Tuning an antibody Fv against a gibberellin regulated protein

A surface that mixes aromatic rings, lysines and polar loops poses an awkward chemical problem. A binder must cover the greasy parts while finding partners for the charged and polar groups it hides from water. Here that surface belonged to a small, cysteine-rich gibberellin regulated protein from flowering plants.

Target sequence: MLSEKAKELENPSGPIHKEGGEGSLTIGQCPAACNVRCSATSHKKPCLFYCNYCCNKCLCVPSGTYGHKEECPCYNNWKTQEGGPKCP

Starting Fv: VH: QVQLVQSGAEVKKPGASVKLSCKASGFIFTNSDISWVRQAPGQGLEWMGEILIPQGKINYAQKFQGRVTITADTSTSTAYMELSSLRSEDTAVYYCAREESEDYDDSSDYEPSLTWSWGQGTLVTVSS VL: DIQMTQSPSSLSASVGDKVTITCHASQGISDILAWYQQKPGKAPKPLIYAADNLESGVPSRFSGGGSGADYTLTISSLQPEDFATYYCQQLLSVPLTFGQGTKVEIK

The predicted pose of the binder on its target:
């Protein structure tokens, strides 16, 4: 509930924007969504690299600039060989 | 050490199917993305599809949609690719490759990585 | 689909020459690009990841560059073992397309 309203606030391009898991974005929307996701970090290069990589597979980027990965299970479940996260 | 060991060469007739295996070792298979790529004699590399094992997601190149099936068996750390309705133009070396990256870490600058490790390839010959 | 166009498709060069191979993507790919070297009968060998980072064990005469949609592989001083076919690959969006390859031959 709050995450859907937060996504609407963080995505001001339309009042009827629907938020959900995989498939909530088109591939063409990934650059803009990742620019928002990575907007708070000073380490933009790795953030944008991995965000765009993950968004192109999952068609979902978590709301805000940190956390909320439960909104995007594909994005959240992606693990590296060390067992850590692949996606920002 | 990271290894992808592929099944042996196959000779098939047109209309048959082939199922190739790619046995993984030296890495956590369940955290892996496995791609299949083929190369016809004297030709370039052609991506066929992938399985994103952590997500349980499979993507196919449109050219192969309907003829290719990619699966993985986590209990044996083995990926499979099956190609049906074989034609002579399916004669190629078939590679599996695994994709690996480092953890995302927002506390430091580092160069992002995304690398592939390739199997040795399997020759499939389709002839009448 | 993202089209990857390499130039040139082939070239002849002498040992010691500087060689530059270009790779053009039909749209921006956010540096999510790899370069490979392939010799006959062998699997492709990774050279460059993330557009400009050398893979482990790759000689420093190899370098990658570019951004957006346009990328380069440069061999600063060609050695006898560098005669091979080179491929770029975008890894941003499925299908994970390769360039058609650049064959580097001895002059």
């Amino acid at each position: 509930m709050l995450s859907e309203k937060a996504k609407e606030l963080e995505n001001p391009s339309g009042p009827i924007h629907k938020e959900g898991g995989e498939g909530s974005l088109t591939i063409g929307q990934c650059p803009a969504a990742c620019n928002v996701r990575c907007s708070a970090t000073s380490h933009k290069k790795p953030c944008l690299f991995y965000c765009n990589y993950c968004c192109n597979k999952c068609l979902c980027v978590p709301s805000g600039t940190y956390g909320h990965k439960e909104e995007c299970p594909c994005y959240n479940n992606w693990k590296t060989q060390e067992g850590g996260p692949k996606c920002p | 050490q990271v290894q992808l060991v592929q099944s042996g060469a196959e000779v098939k007739k047109p209309g048959a199917s082939v199922k190739l295996s790619c046995k993984a070792s030296g890495f956590i298979f369940t955290n892996s993305d496995i791609s299949w790529v083929r190369q016809a004699p004297g030709q370039g590399l052609e991506w066929m599809g992938e399985i994103l094992i952590p997500q349980g997601k499979i993507n196919y190149a449109q050219k192969f949609q309907g003829r290719v099936t990619i699966t993985a068996d986590t209990s044996t750390s083995t990926a499979y690719m099956e190609l049906s309705s074989l034609r002579s133009e399916d004669t190629a070396v078939y590679y599996c490759a695994r994709e690996e990256s480092e953890d995302y870490d927002d506390s430091s600058d580092y160069e992002p990585s995304l690398t592939w490790s390739w199997g040795q390839g399997t020759l499939v010959t389709v002839s009448s | 689909d993202i089209q990857m166009t390499q130039s040139p498709s082939s070239l002849s060069a002498s040992v010691g020459d500087k060689v530059t191979i270009t790779c053009h993507a039909s749209q921006g790919i956010s540096d999510i690009l790899a370069w490979y070297q392939q010799k006959p009968g062998k699997a492709p060998k990774p050279l460059i990841y993330a557009a400009d980072n050398l893979e482990s064990g790759v000689p420093s005469r190899f370098s990658g560059g570019g951004s957006g949609a346009d990328y380069t592989l440069t061999i600063s001083s060609l050695q006898p073992e560098d005669f091979a076919t080179y491929y770029c690959q975008q890894l941003l969006s499925v299908p994970l397309t390769f360039g058609q390859g650049t064959k580097v031959e001895i002059k």

All structures and binding changes were computed, and none was measured at the bench. Each design was built on, and compared with, the best one so far, called the baseline. Numbering is sequential along each chain. Antibody residues are marked heavy or light, and unmarked residues belong to the target.

Light D31E was predicted to leave the Fv about as potent as the baseline. Light Asp31, in CDR-L1, only grazed Phe49, and glutamate did the same. The longer acid found no new partner and was not kept.

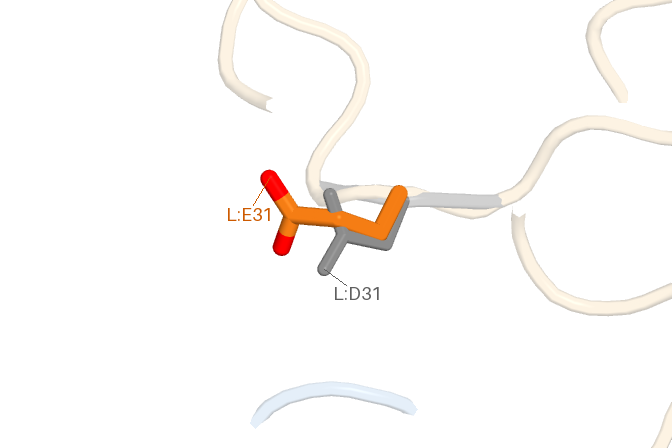
Light D31E, with the old binder laid onto the new pose and no target residue near enough to draw; close-ups show old side chains in gray, new ones in orange and target residues in blue. Dashes in these pictures mark polar contacts in a single prediction; the discussion ignores those that don't recur across predictions.

The heavy I28S/S32N/E99W mutant looked like a large step backward in the model. Heavy Ser28 lost the packing and backbone hydrogen bond that isoleucine had made with Gln81. Heavy Trp99 traded a hydrogen bond to Tyr53 for packing against Phe49, Tyr50, Tyr53 and Lys86, while heavy Asn32 bonded to Lys86 and the Lys79 backbone. Hydrogen bonds to Trp78, Thr80 and His43 disappeared elsewhere. The added contacts apparently could not repay the disruption, though no one mutation could be blamed.

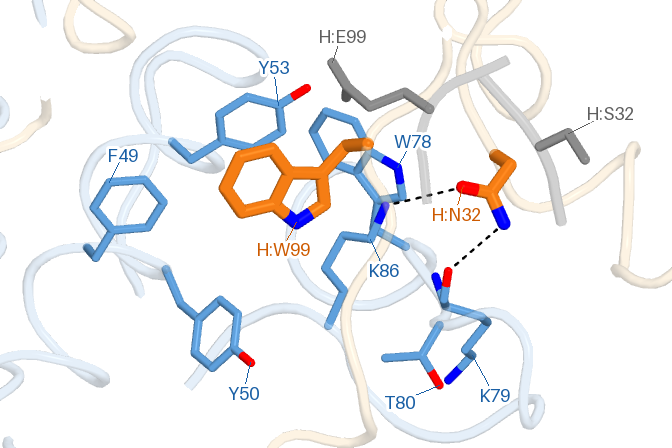
Heavy E99W and S32N with target Phe49, Tyr50, Tyr53, Trp78, Lys79, Thr80 and Lys86.

All told, the heavy Q55G/light S93E variant was expected to bind more weakly. Heavy Gln55, in CDR-H2, had rested on Cys74 and Trp78, which glycine could not reach. Light Glu93 sat closer to Ile27 and Asn56 than serine had. Uncovering the tryptophan was a plausible cost, but the mutations were not separated.

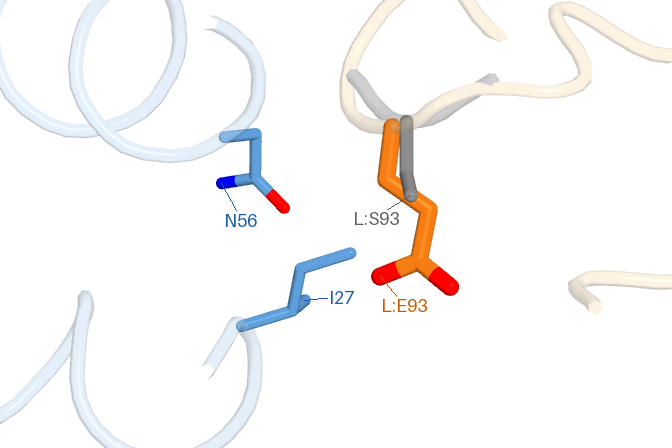
Light S93E with target Ile27 and Asn56.

Heavy D103V was predicted to make the Fv less potent. Heavy Asp103, in CDR-H3, had hydrogen-bonded to Thr80 and lain against Gly84, close to the like charge of Glu82. Valine removed that repulsion and packed on Thr80 and Glu82, but could not form the side-chain hydrogen bond. The polar contact seemed to matter more than the charge conflict.

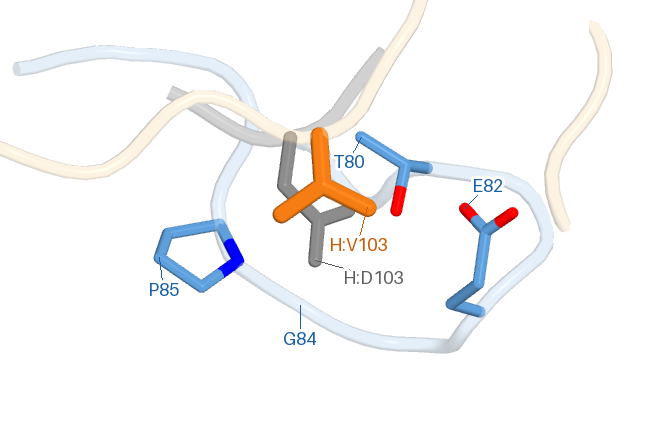
Heavy D103V with target Thr80, Glu82, Gly84 and Pro85.

Honestly, the heavy Q55L mutant looked like an improvement in the prediction. Leucine retained glutamine's contacts with Cys74 and Trp78 and added Asn77, while heavy Asn31 and heavy Ser101 gained contacts with Gln81. A hydrocarbon side chain probably suited the sulfur and indole ring better than an amide, which is costly to strip of water. This design became the baseline.

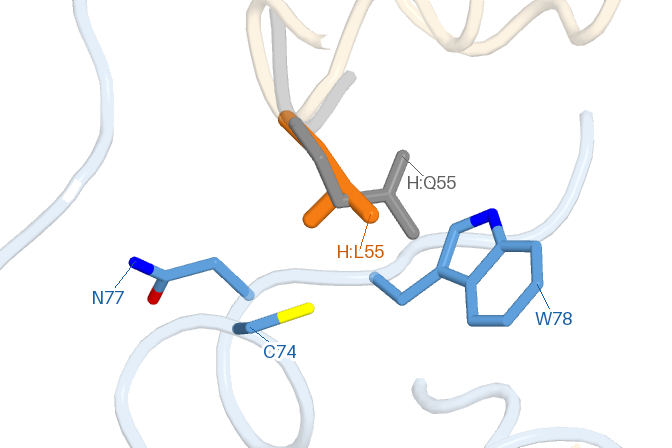
Heavy Q55L with target Cys74, Asn77 and Trp78.

The heavy L52M/L55Q/D103S variant was computed to bind more weakly. Heavy Met52 touched Lys57 as well as Trp78, and heavy Ser103 kept the hydrogen bond to Thr80 while adding one to Glu82. Restoring heavy Gln55, however, gave up Asn77. That reversal of the preceding gain likely contributed, leaving the worth of the other mutations unknown.

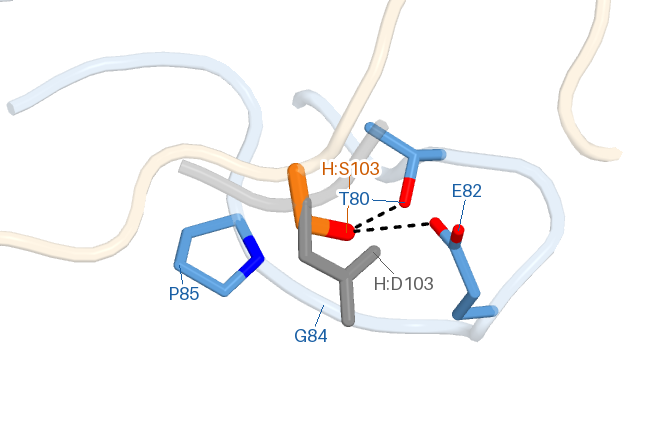
Heavy D103S with target Thr80, Glu82, Gly84 and Pro85.

Heavy E100T left predicted potency about where it was. Heavy Glu100 only brushed Gln81 in this baseline, and the shorter threonine made no lasting contact, so there was probably little to lose. The baseline stood.

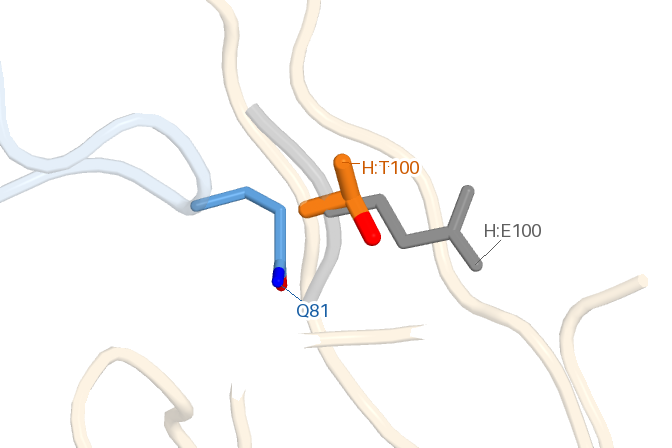
Heavy E100T with target Gln81.

The heavy Y104H/D106Q/Y110V mutant looked like a step backward in the model. Heavy Tyr104 had nestled among Cys47, Tyr50, Lys86, Cys87 and Pro88, with a backbone hydrogen bond to Pro85. Histidine retained only Tyr50. The other two positions lost merely glancing contacts, so the smaller, more polar ring was the likeliest cause, although it was not tested alone.

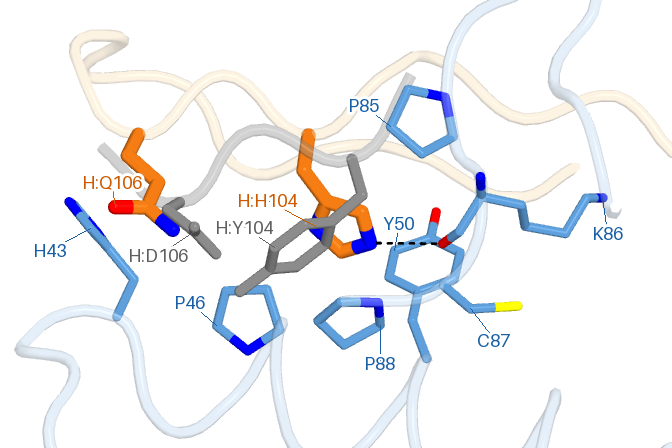
Heavy Y104H and D106Q with target His43, Pro46, Tyr50, Pro85, Lys86, Cys87 and Pro88.

All told, the heavy S107H variant was expected to bind no differently. Heavy Ser107 had made a backbone hydrogen bond to His43, whereas histidine just skimmed that residue. The bond appeared dispensable, and the mutation was not kept.

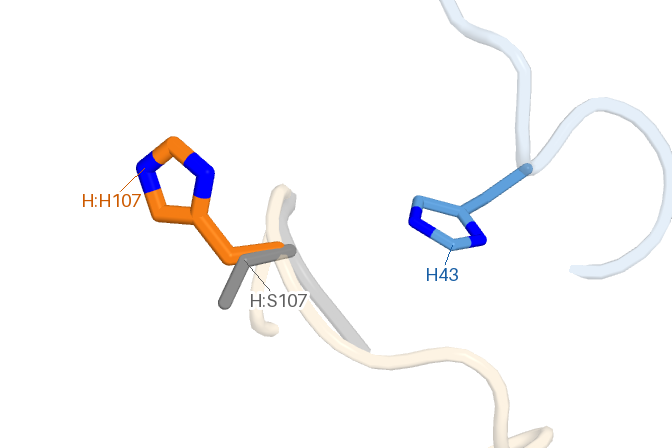
Heavy S107H with target His43.

Heavy Y110S was predicted to leave the Fv equally potent. Tyrosine and serine both made only faint contact with Pro46, suggesting that the large ring contributed little at this point in CDR-H3. The baseline was unchanged.

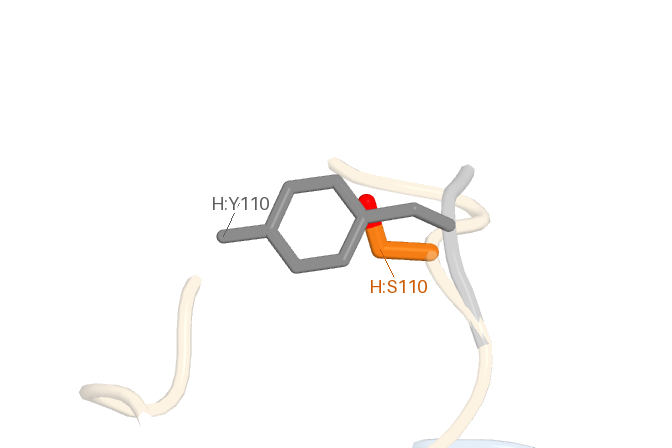
Heavy Y110S, with no target residue near enough to draw.

The heavy R98K/light L92V mutant looked like a setback in the calculation. Heavy Lys98 lay against Gln81 as arginine had. In CDR-L3, light Leu92 had spanned Asn52 and Asn56, but the shorter valine reached only Asn56. That lost reach might explain the drop, though CDR-H3 contacts also shifted.

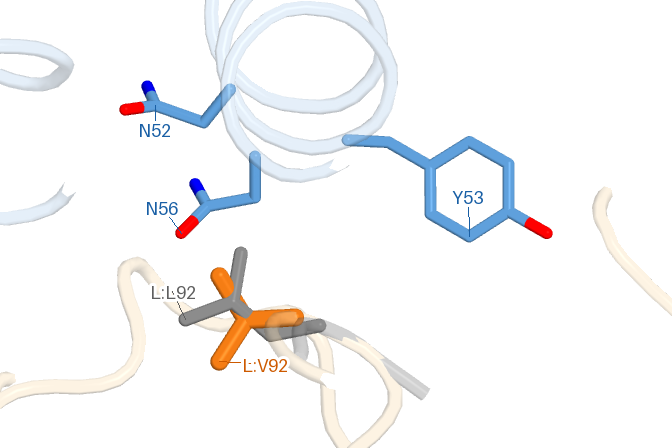
Light L92V with target Asn52, Tyr53 and Asn56.

The heavy R98N variant was computed to bind about as well as the baseline. Asparagine replaced arginine's packing on Gln81 with a hydrogen bond, and other contacts around Gln81 came and went. The mutation was not kept, but it suggested that this position needed no positive charge.

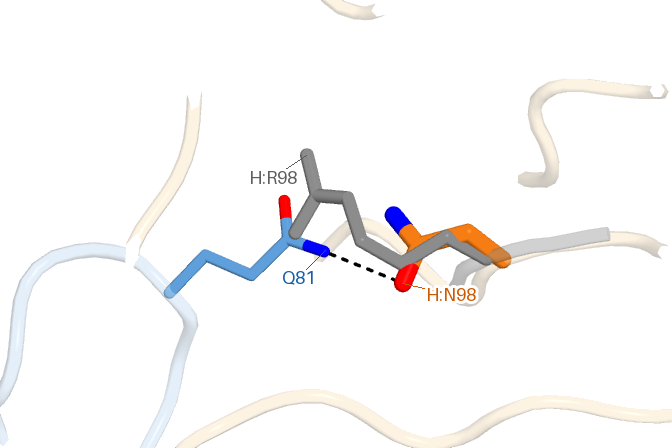
Heavy R98N with target Gln81.

Heavy P54I/W116T was predicted to render the Fv more potent. Heavy Pro54 had touched Lys79, and isoleucine covered Trp78 as well, extending the nonpolar face of CDR-H2. Heavy position 116 had no stable target contact before or after. Heavy Ile28 and heavy Asn31 gained backbone hydrogen bonds to Gln81, while heavy Glu99 lost a salt bridge to Lys86. Better cover of Trp78 was the simplest explanation, but an indirect effect of heavy Thr116 remained possible. Both mutations entered the baseline.

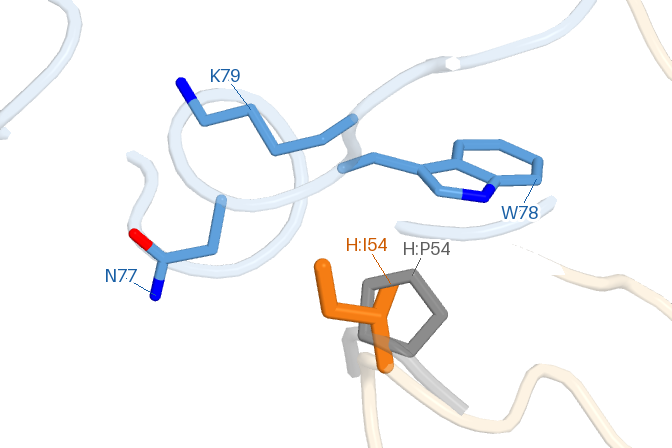
Heavy P54I with target Asn77, Trp78 and Lys79.

Honestly, the heavy E102R/E111D/light V94I mutant looked like a wash in the model. Heavy position 102 stayed at the fringe of Tyr50 and Thr80 despite its reversed charge, and light position 94 still only grazed Lys57. Heavy Asp111 lost the salt bridge that the longer glutamate had made with Lys45, at no evident net cost. None was carried forward.

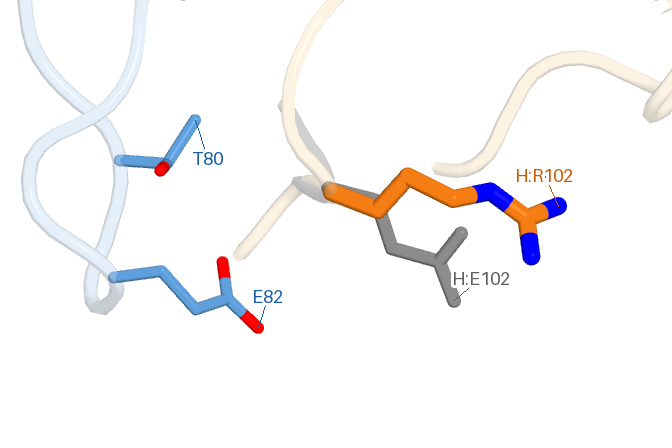
Heavy E102R with target Thr80 and Glu82.

All told, the heavy L52I variant was expected to bind no differently. Both isomers packed against Lys57 and Trp78, presumably offering similar nonpolar surface. Heavy Asp33 lost a hydrogen bond to Trp78, and heavy Asp103 gained one to the Gly84 backbone. The baseline stayed.

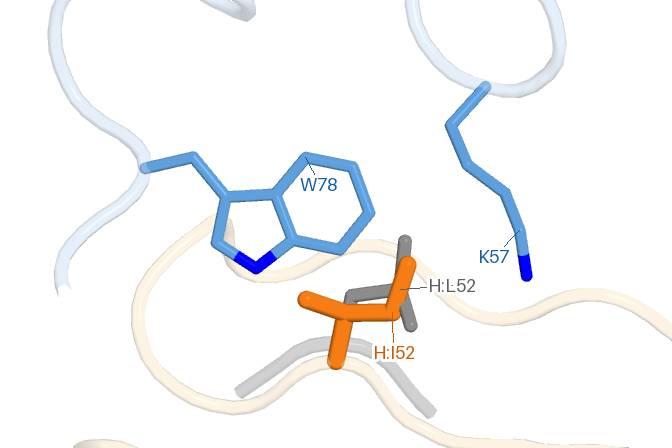
Heavy L52I with target Lys57 and Trp78.

Heavy L52I/Y110P/light S30F was predicted to make the Fv more potent. Heavy Ile52 again lay on Lys57 and Trp78. Heavy Pro110 settled against His43 and Pro46, where tyrosine had only brushed Pro46, and may have stiffened the loop. Light Phe30 packed on Pro31 and Asn52, replacing serine's faint contacts with Phe49 and Asn52. Since heavy L52I alone had been neutral, the gain probably involved one or both new rings. All three mutations joined the baseline.

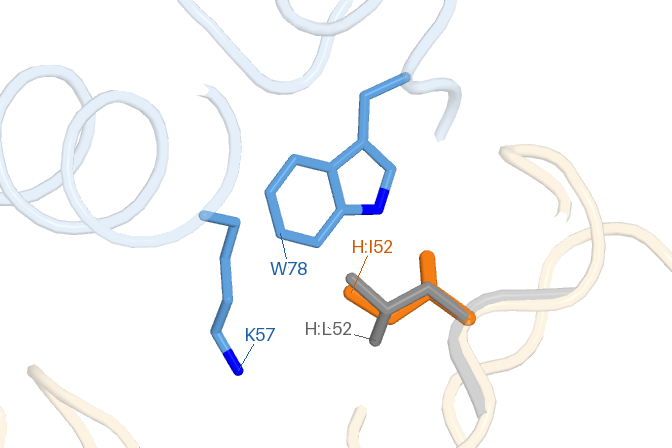
Heavy L52I, as part of the triple mutant, with target Lys57 and Trp78.

The heavy F27Y/L55M/Y104F mutant looked like a large step backward in the prediction. Heavy Tyr27 pressed closer to Gln81, heavy Met55 lost leucine's contact with Asn77, and heavy Phe104 preserved the tyrosine's contacts. Elsewhere, the salt bridge from heavy Asp33 to Lys86 broke. These losses may have contributed, but the contacts did not fully explain so steep a fall.

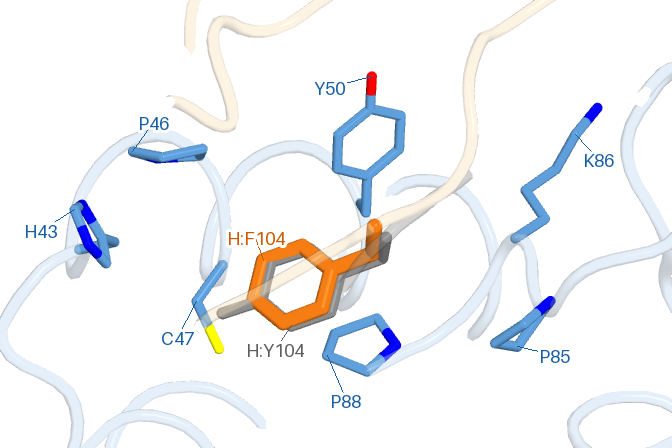
Heavy Y104F with target His43, Pro46, Cys47, Tyr50, Pro85, Lys86 and Pro88.

The heavy S32A variant was computed to bind about the same. Both small side chains sat at the edge of Gln81, so the hydroxyl seemed unnecessary, even though neighbouring heavy Asn31 lost a backbone hydrogen bond. The mutation was not kept.

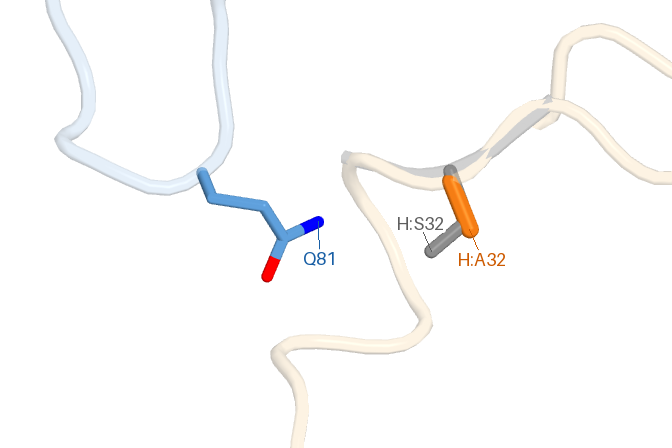
Heavy S32A with target Gln81.

The best design overall carried heavy L52I/P54I/Q55L/Y110P/W116T and light S30F. It was predicted to bind far better than the starting Fv, with a confidently modelled interface.

Final Fv: VH: QVQLVQSGAEVKKPGASVKLSCKASGFIFTNSDISWVRQAPGQGLEWMGEIIIILGKINYAQKFQGRVTITADTSTSTAYMELSSLRSEDTAVYYCAREESEDYDDSSDPEPSLTTSWGQGTLVTVSS VL: DIQMTQSPSSLSASVGDKVTITCHASQGIFDILAWYQQKPGKAPKPLIYAADNLESGVPSRFSGGGSGADYTLTISSLQPEDFATYYCQQLLSVPLTFGQGTKVEIK

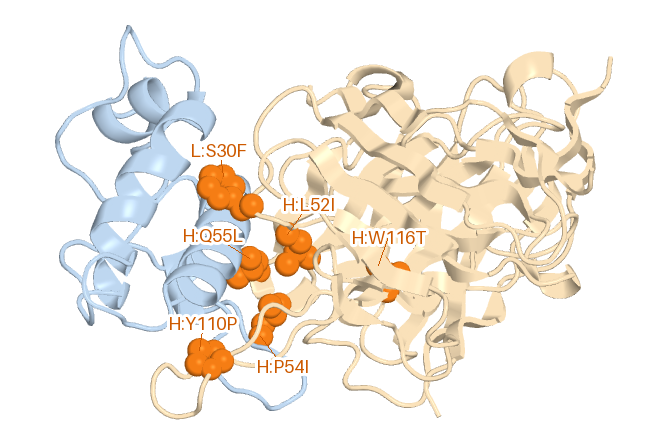
The final complex, with the target in pale blue, the Fv in pale orange and side chains that differ from the start as orange spheres.

For this target, the predictions favored branched nonpolar side chains at heavy 52, 54 and 55, covering Trp78 and its neighbours. Heavy Leu55 had the clearest support, having helped on its own. They also favored heavy Tyr104 between Pro46, Cys47, Tyr50 and Pro88, and heavy Pro110 and light Phe30 at the margins, although these were judged only in combinations. Heavy Pro112, heavy Leu114 and light Ile32 covered the aromatic patch around Phe49, and light Leu92 spanned Asn52 and Asn56.

Around this packing, the preferred design kept polar partners: heavy Asp103 for Thr80, heavy Glu99 for Tyr53, the backbones of heavy Ile28 and heavy Asn31 for Gln81, and acids at heavy 33, heavy 50 and light 31 for Lys86, Lys57 and Lys45. The predictions argued against making heavy 103 nonpolar and, less directly, against shrinking well-packed side chains or putting tryptophan at heavy 99. Swaps that left a glancing contact glancing brought no predicted gain.